The target is a DUF1579 domain-containing protein from Pseudoroseomonas, possibly a single domain of it. The site is a face of β-strands and adjoining loops, where aromatic and aliphatic side chains mix with polar and acidic ones.

Target sequence: MKTDIRDEHRWLHRLIGAWRFEGGCETEGEPSGRFEGRETVRGLGEAWIIGEGEGHSPEGQPHRSLMTLGYDPARGRFVGNFVSSMMTHQWVYEGGLSGETLVLDTMGPSFTGEDGLVAYQDIITFEADGVRRLTSRMRQNSGWKQVVEAVYRREG

Starting binder, a nanobody: QVQLQESGGGLVQPGGSLRLSCAASGSTISNFDMGWYRQAPGKQREQVATINQAGSTIYADSVKGRFTISRDNAKNTVYLQMNSLKPEDTAVYYCNAAFFIGGFRIALSWGQGTQVTVSS

This is the structural model for those sequences.
């Protein structure tokens, strides 16, 4: 059976490679210094990509993560998930693409004390050759609050 | 905002025991990584024990086998059971709460601290 590969799948292929990232929290807490790590993104066939992340917490604790992204032509949506060794919550993605920006909608726990899950967006934007940005924001009653900003630079 | 209040510190003889409590308010701790840190006079604050939201724990080598961190999410409280106390355990003990997305810490709160003194 032949996989129907679309331009959306080919857009995801731009993420394939080795990346160094750094970023910060822009919400609460004491300054924690720079967050940094590495991500290796590989294809799983042509329809999916798999991103493996690694780094250390500000306290020096190692962490690992796994991201899966694809595009479902029948639904017209990007799909995937994200899991981390530091959390038990699976982030389940659905999203859309506009130009150089992929917006991934998801639901997750809140740090502001709300019960249950709240809405988040993980936003991936290609900026310059070999550079992309991740912005993560959490939905609050009156709007979106940015919680993460990170820059990924291609290695090699 | 989560707010943290430590209690249970005090003066104890070497070999004794104390149980520290960290009560949280303003937010549930069920989604947070929780930890105990300590700072002795003239020293930098150091990690003592942490417990993530799944219950997995990490201890500093100096306290392994003597200290136990635990959490009771229903009571919104974290504990540090300290046994076989030594004079070198003398410090102000701080509780903290951290929230992570991926590898990014996006929130961090500290308590005011509770003094533990181990002395004859």
């Amino acid at each position: 059976m032949k996989t129907d590969i679309r331009d959306e799948h080919r857009w995801l292929h731009r993420l394939i490679g080795a990346w160094r990232f750094e970023g910060g929290c822009e919400t609460e807490g004491e300054p924690s210094g720079r967050f940094e790590g590495r991500e290796t993104v590989r294809g799983l066939g042509e329809a999916w990509i798999i991103g493996e992340g690694e780094g250390h917490s500000p306290e020096g604790q190692p962490h690992r993560s796994l991201m899966t992204l694809g595009y479902d032509p029948a639904r017209g949506r990007f799909v995937g998930n994200f899991v981390s060794s530091m959390m038990t919550h699976q982030w389940v993605y659905e999203g859309g693409l506009s130009g150089e920006t992929l917006v991934l909608d998801t639901m997750g726990p809140s740090f502001t004390g709300e019960d249950g899950l709240v809405a988040y967006q993980d936003i991936i934007t290609f900026e310059a050759d070999g550079v992309r940005r991740l912005t993560s924001r959490m939905r609050q009653n009156s709007g979106w609050k940015q919680v993460v900003e990170a820059v990924y630079r291609r290695e090699g | 905002q989560v707010q943290l209040q430590e209690s249970g510190g005090g003066l104890v003889q070497p070999g004794g025991s104390l149980r520290l409590s960290c009560a949280a308010s303003g937010s549930t701790i069920s989604n947070f990584d929780m930890g105990w840190y300590r700072q002795a006079p003239g020293k930098q604050r150091e990690q003592v024990a942490t417990i993530n939201q799944a219950g997995s724990t990490i201890y500093a080598d100096s306290v392994k086998g003597r200290f136990t961190i635990s959490r009771d999410n229903a009571k919104n409280t974290v504990y540090l059971q300290m046994n076989s106390l030594k004079p070198e355990d003398t410090a102000v003990y701080y509780c903290n709460a951290a929230f992570f997305i991926g590898g990014f810490r996006i929130a961090l709160s500290w308590g005011q601290g509770t003094q533990v003194t181990v002395s004859s």

Residues are numbered sequentially along each chain, not by an antibody scheme. Nothing here is measured in a lab: every structure and every effect is a computed prediction. Each variant is built on and compared with the incumbent, the best design so far, and substitutions are always in the binder.

The first variant combines I58Y in CDR2 with F100W and I101L in CDR3, and the predicted effect is positive. I58 only rests on the target's Q61, whereas tyrosine covers G60, Q61 and P62 and hydrogen-bonds to the backbone of E59 through Q61. W100 keeps the target's M86 and trades S57 and P58 for F35, Q61, H63 and M87. L101 retains the target's W91 and Y120 and adds S136 and V148. The pose also shifts, so no single substitution can take the credit. This variant becomes the incumbent.

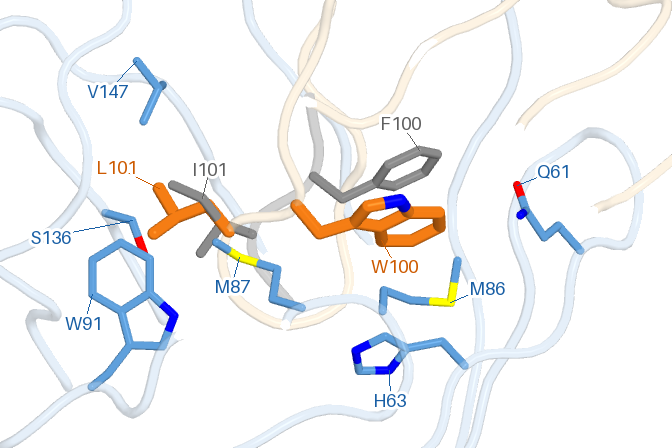
F100W and I101L near the target's Q61, H63, M86, M87 and W91, with old side chains gray, new ones orange and target residues blue. Here and below, any dashes link polar atoms that lie close in one sampled model; the text counts only contacts that most of the models share.

A98I, in CDR3, is computed to be unfavorable. Neither side chain makes steady contact with the target, yet the pose shifts and the binder's T50 loses its hydrogen bond to the target's Q61. The branched side chain may act indirectly, by disturbing the base of the loop.

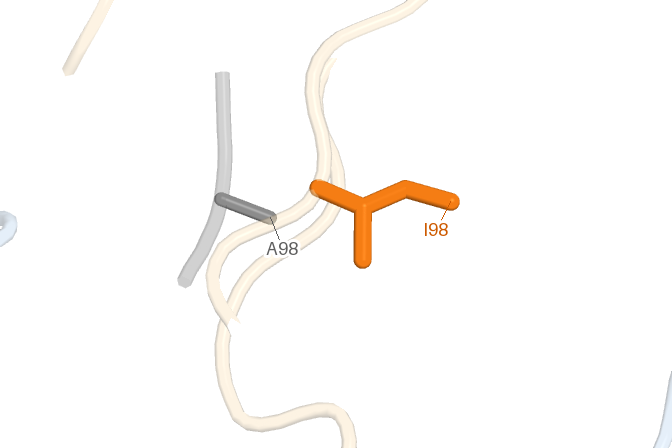
A98I, with no target residue close enough to be drawn.

With S56N in CDR2, predicted binding stays about the same. Serine has no steady partner and asparagine only grazes the target's S85, as might be expected at the rim of an interface. S56 stays.

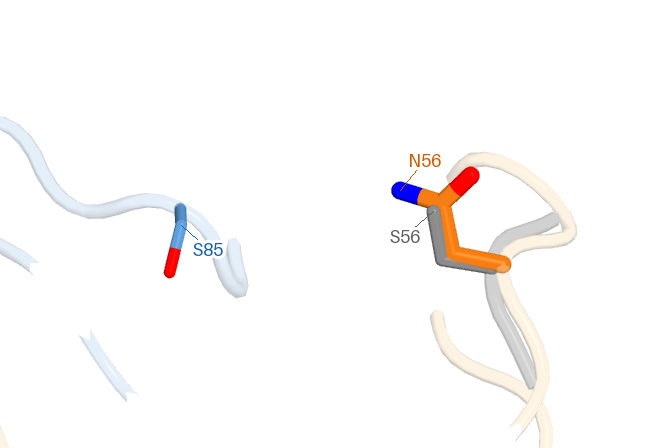
S56N beside the target's S85.

G26A in CDR1, Y58L and I106V in CDR3 are together disfavored by the calculation. A26 merely brushes the target's G113 and E114. L58 lies against the target's E59 and Q61 but has no hydroxyl to bond to the backbone, and the shorter V106 keeps C25 and T27 while losing V147 and V148. Either loss could matter, and this variant cannot separate them.

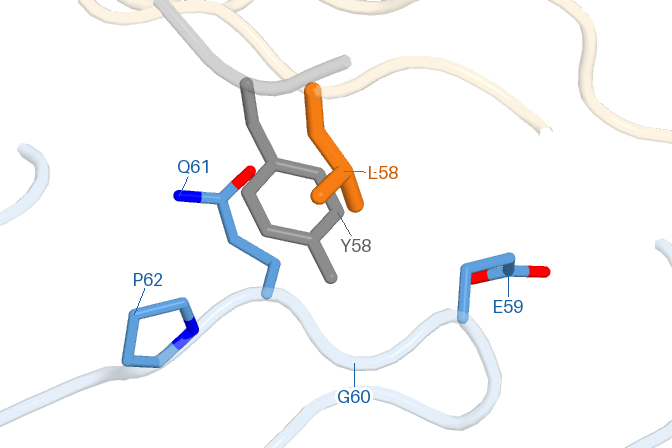
Y58L with the target's E59, G60, Q61 and P62.

T50L, in CDR2, is predicted to weaken binding greatly. Threonine hydrogen-bonds to the target's Q61, while leucine can only press against it. The binder's Y58 also loses its bonds to the target's E59 and G60 backbone, suggesting that a small polar residue at 50 helps the whole patch fit.

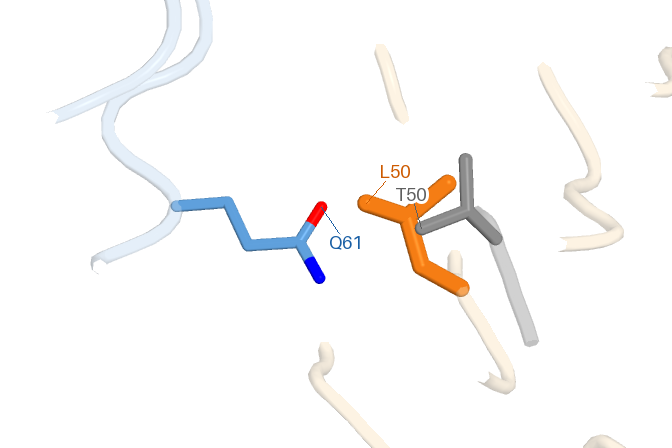
T50L next to the target's Q61.

The calculation favors G102R, in CDR3. Glycine hardly reaches the target's F82 and S84. Arginine lies against F82 and L134, hydrogen-bonds to Y93 and forms a salt bridge with D122. Its long aliphatic stem and charged tip seem well matched to a hydrophobic recess containing an acid. R102 joins the incumbent.

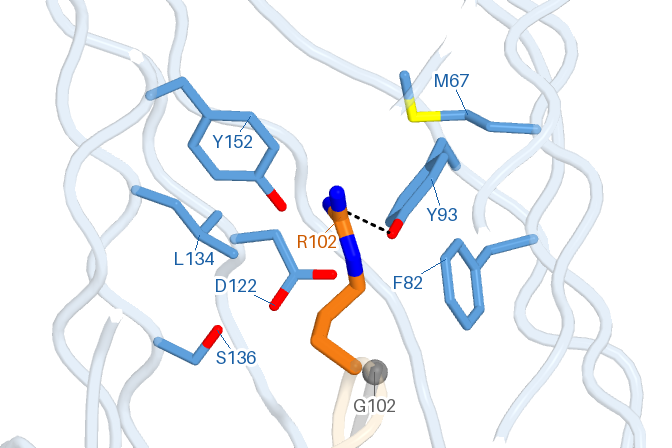
G102R among the target's F82, Y93, D122 and L134.

For F99H, also in CDR3, the predicted effect is negative. Phenylalanine sits against the target's F111 and Y120. Histidine keeps F111, adds P109 and hydrogen-bonds to the S110 backbone, but lets go of Y120. This aromatic patch probably suits the larger, less polar ring.

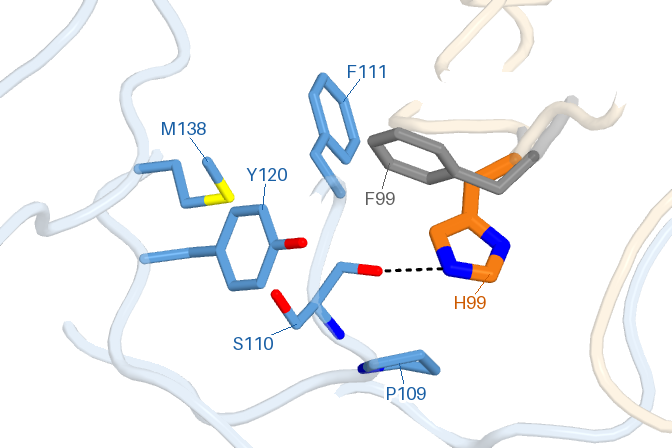
F99H with the target's P109, S110, F111 and Y120.

G103K, in CDR3, is computed to be unfavorable. Glycine makes only glancing contact with the target's F35 and H63, whereas lysine reaches F21 and F82, forms a salt bridge with E39 and hydrogen-bonds to Y152. Meanwhile the binder's Y58 loses its bonds to the target's E59 and G60 backbone. Fitting in the long side chain may cost more than it earns, so judge a new salt bridge together with what changes elsewhere.

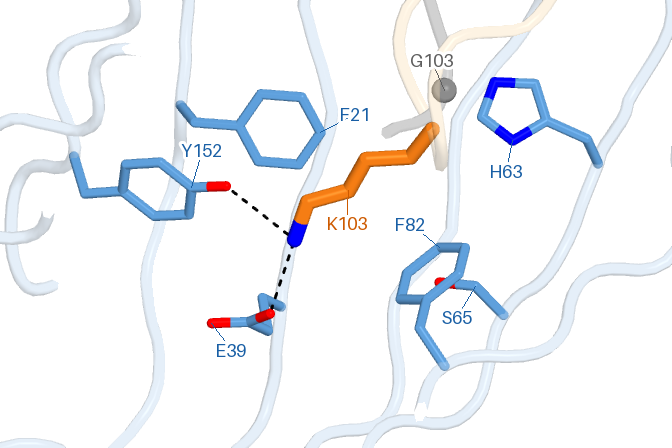
G103K with the target's F21, E39, F82 and Y152.

W100Y is strongly disfavored by the calculation. Tryptophan spans the target's Q61, H63, M86 and M87, while tyrosine touches only F35 and M86, and the binder's Y58 again loses backbone bonds. The broad indole apparently bridges these parts of the site better than a single ring.

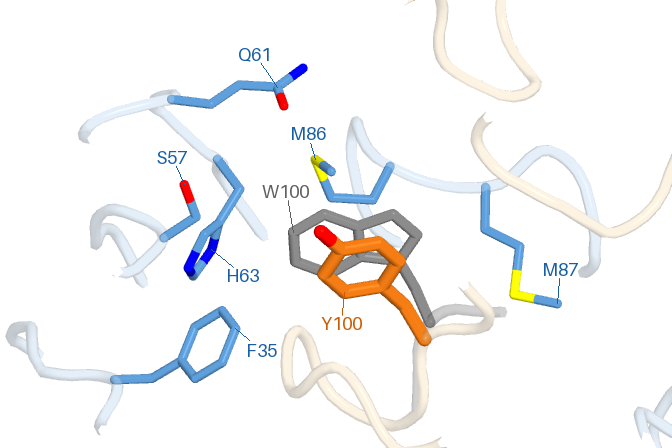
W100Y with the target's F35, Q61, H63, M86 and M87.

The predicted effect of Y58S is sharply negative. Tyrosine's packing and hydrogen bonds along the target's E59 to P62 all vanish, and serine makes no steady contact. A hydroxyl alone is evidently insufficient; the ring probably supplies both reach and contact surface.

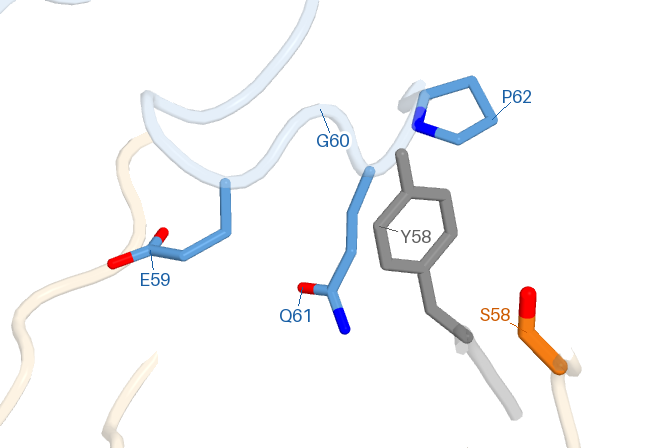
Y58S facing the target's E59, G60, Q61 and P62.

Q53A, in CDR2, is predicted to strengthen binding. Glutamine touches the target's M87 and hydrogen-bonds to the T88 backbone. Alanine keeps M87 and forms a backbone-to-backbone hydrogen bond with M86, while the binder's Q47 and T50 gain contacts with the target's Q61. The smaller side chain may let CDR2 settle closer. A53 is carried forward.

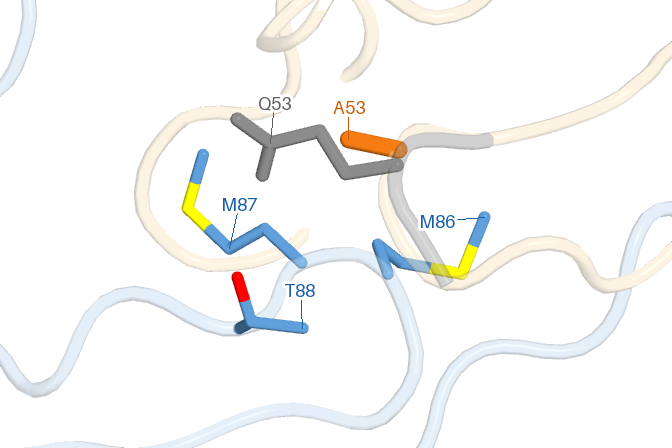
Q53A beside the target's M86, M87 and T88.

G103T is computed to be roughly neutral. In the incumbent, the glycine backbone now hydrogen-bonds to the target's H63; threonine instead packs against H63 and F21, and the binder's Q47 loses contact with the target's Q61. A short side chain seems tolerable here, but G103 stays.

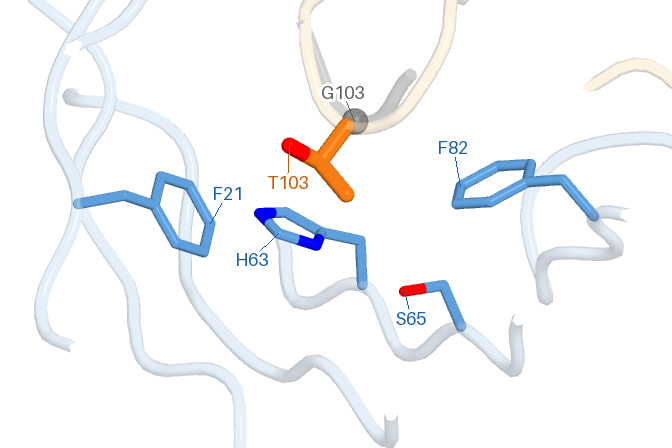
G103T with the target's F21 and H63.

S56N, tried on the updated incumbent, again leaves predicted binding essentially unchanged. Where serine has no steady contact, asparagine now hydrogen-bonds to the target's S85 backbone. At the rim, such a bond may merely replace one to water, and it is not adopted.

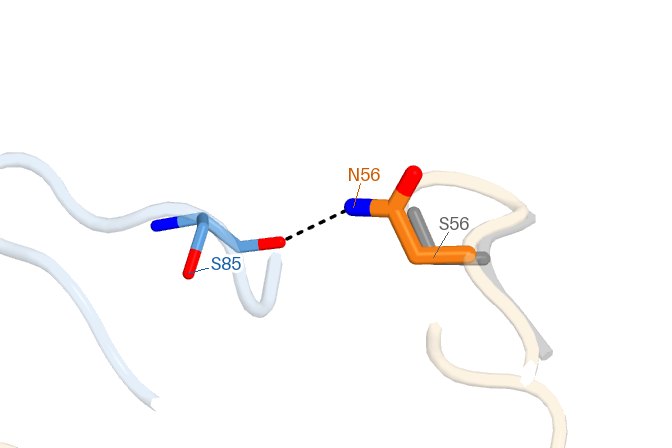
S56N and the target's S85.

N52S, in CDR2, has no appreciable predicted effect. Both residues touch the target's M86. Asparagine's hydrogen bond to the target's S85 backbone is lost, but the binder's S56 makes one instead, which may compensate. N52 is retained.

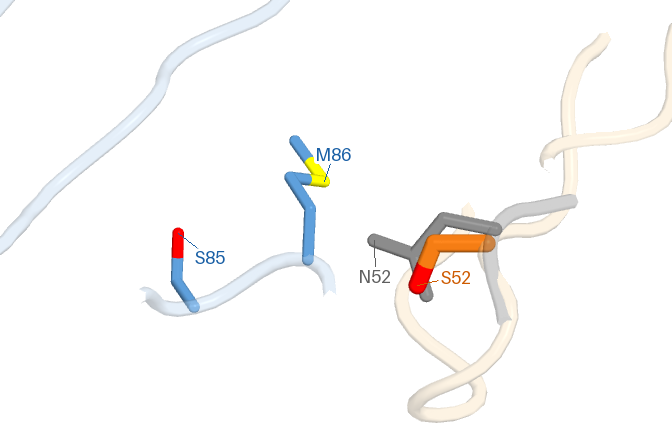
N52S near the target's S85 and M86.

Combining W100Y, L101M and R102Y is computed to be highly unfavorable. Y100 keeps the target's M86 and adds S57 but loses F35, Q61 and H63. M101 touches the same residues as leucine. Y102 preserves arginine's packing, with a neutral hydrogen bond to the target's D122 in place of the salt bridge. W100Y was already costly alone, so the other two cannot be judged separately.

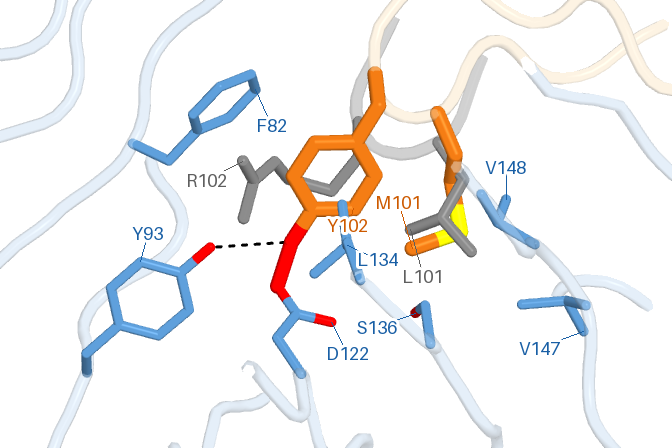
R102Y and L101M with the target's F82, Y93, D122, L134 and V148.

R105L, in CDR3, is predicted to weaken binding markedly. Arginine rests on the target's F35; leucine instead meets S32 and P58, hydrogen-bonding to S32 through its own backbone. The binder's T50 loses its hold on the target's Q61. The incumbent's arginine has no salt bridge to lose, so the cause may be this rearrangement, though the contacts do not fully explain the size of the effect.

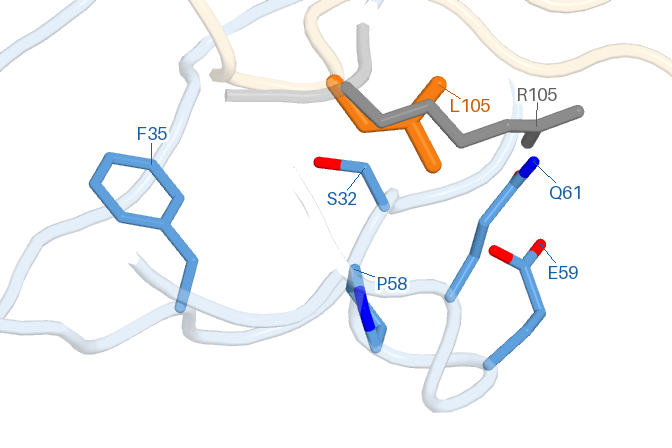
R105L with the target's S32, F35, P58 and Q61.

The best design overall carries Q53A, I58Y, F100W, I101L and G102R. It is computed to be far more favorable than the start, with a confidently predicted interface.

Final sequence: QVQLQESGGGLVQPGGSLRLSCAASGSTISNFDMGWYRQAPGKQREQVATINAAGSTYYADSVKGRFTISRDNAKNTVYLQMNSLKPEDTAVYYCNAAFWLRGFRIALSWGQGTQVTVSS

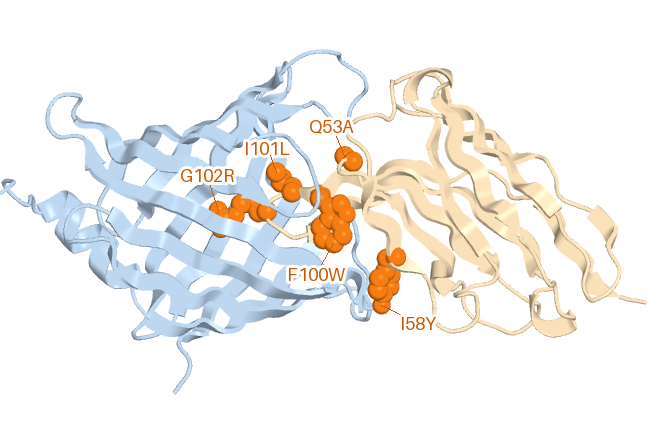
The final complex, with the target pale blue, the binder pale orange and side chains that differ from the start as orange spheres.

For this target, the predictions favor a largely hydrophobic CDR3 laid across the strands, with CDR2 holding the neighboring edge. In CDR3 they favor phenylalanine at 99 near the target's F111, tryptophan at 100 between H63 and M86, arginine at 102 paired with D122, and arginine at 105 against F35. The binder's L101, F104 and I106 cover more of the sheet, though none is tested alone. In CDR2 they favor threonine at 50 bonding to the target's Q61, tyrosine at 58 along E59 to P62, and a small residue at 53 beside M86 and M87. Binder positions 52 and 56 tolerate the small polar swaps tried.

The predictions argue against added bulk at binder position 98, a long side chain at 103, a smaller residue at 58 or 100, histidine at 99, and leucine at 50 or 105. Above all, they favor new contacts that leave the binder's grip around the target's Q61 intact.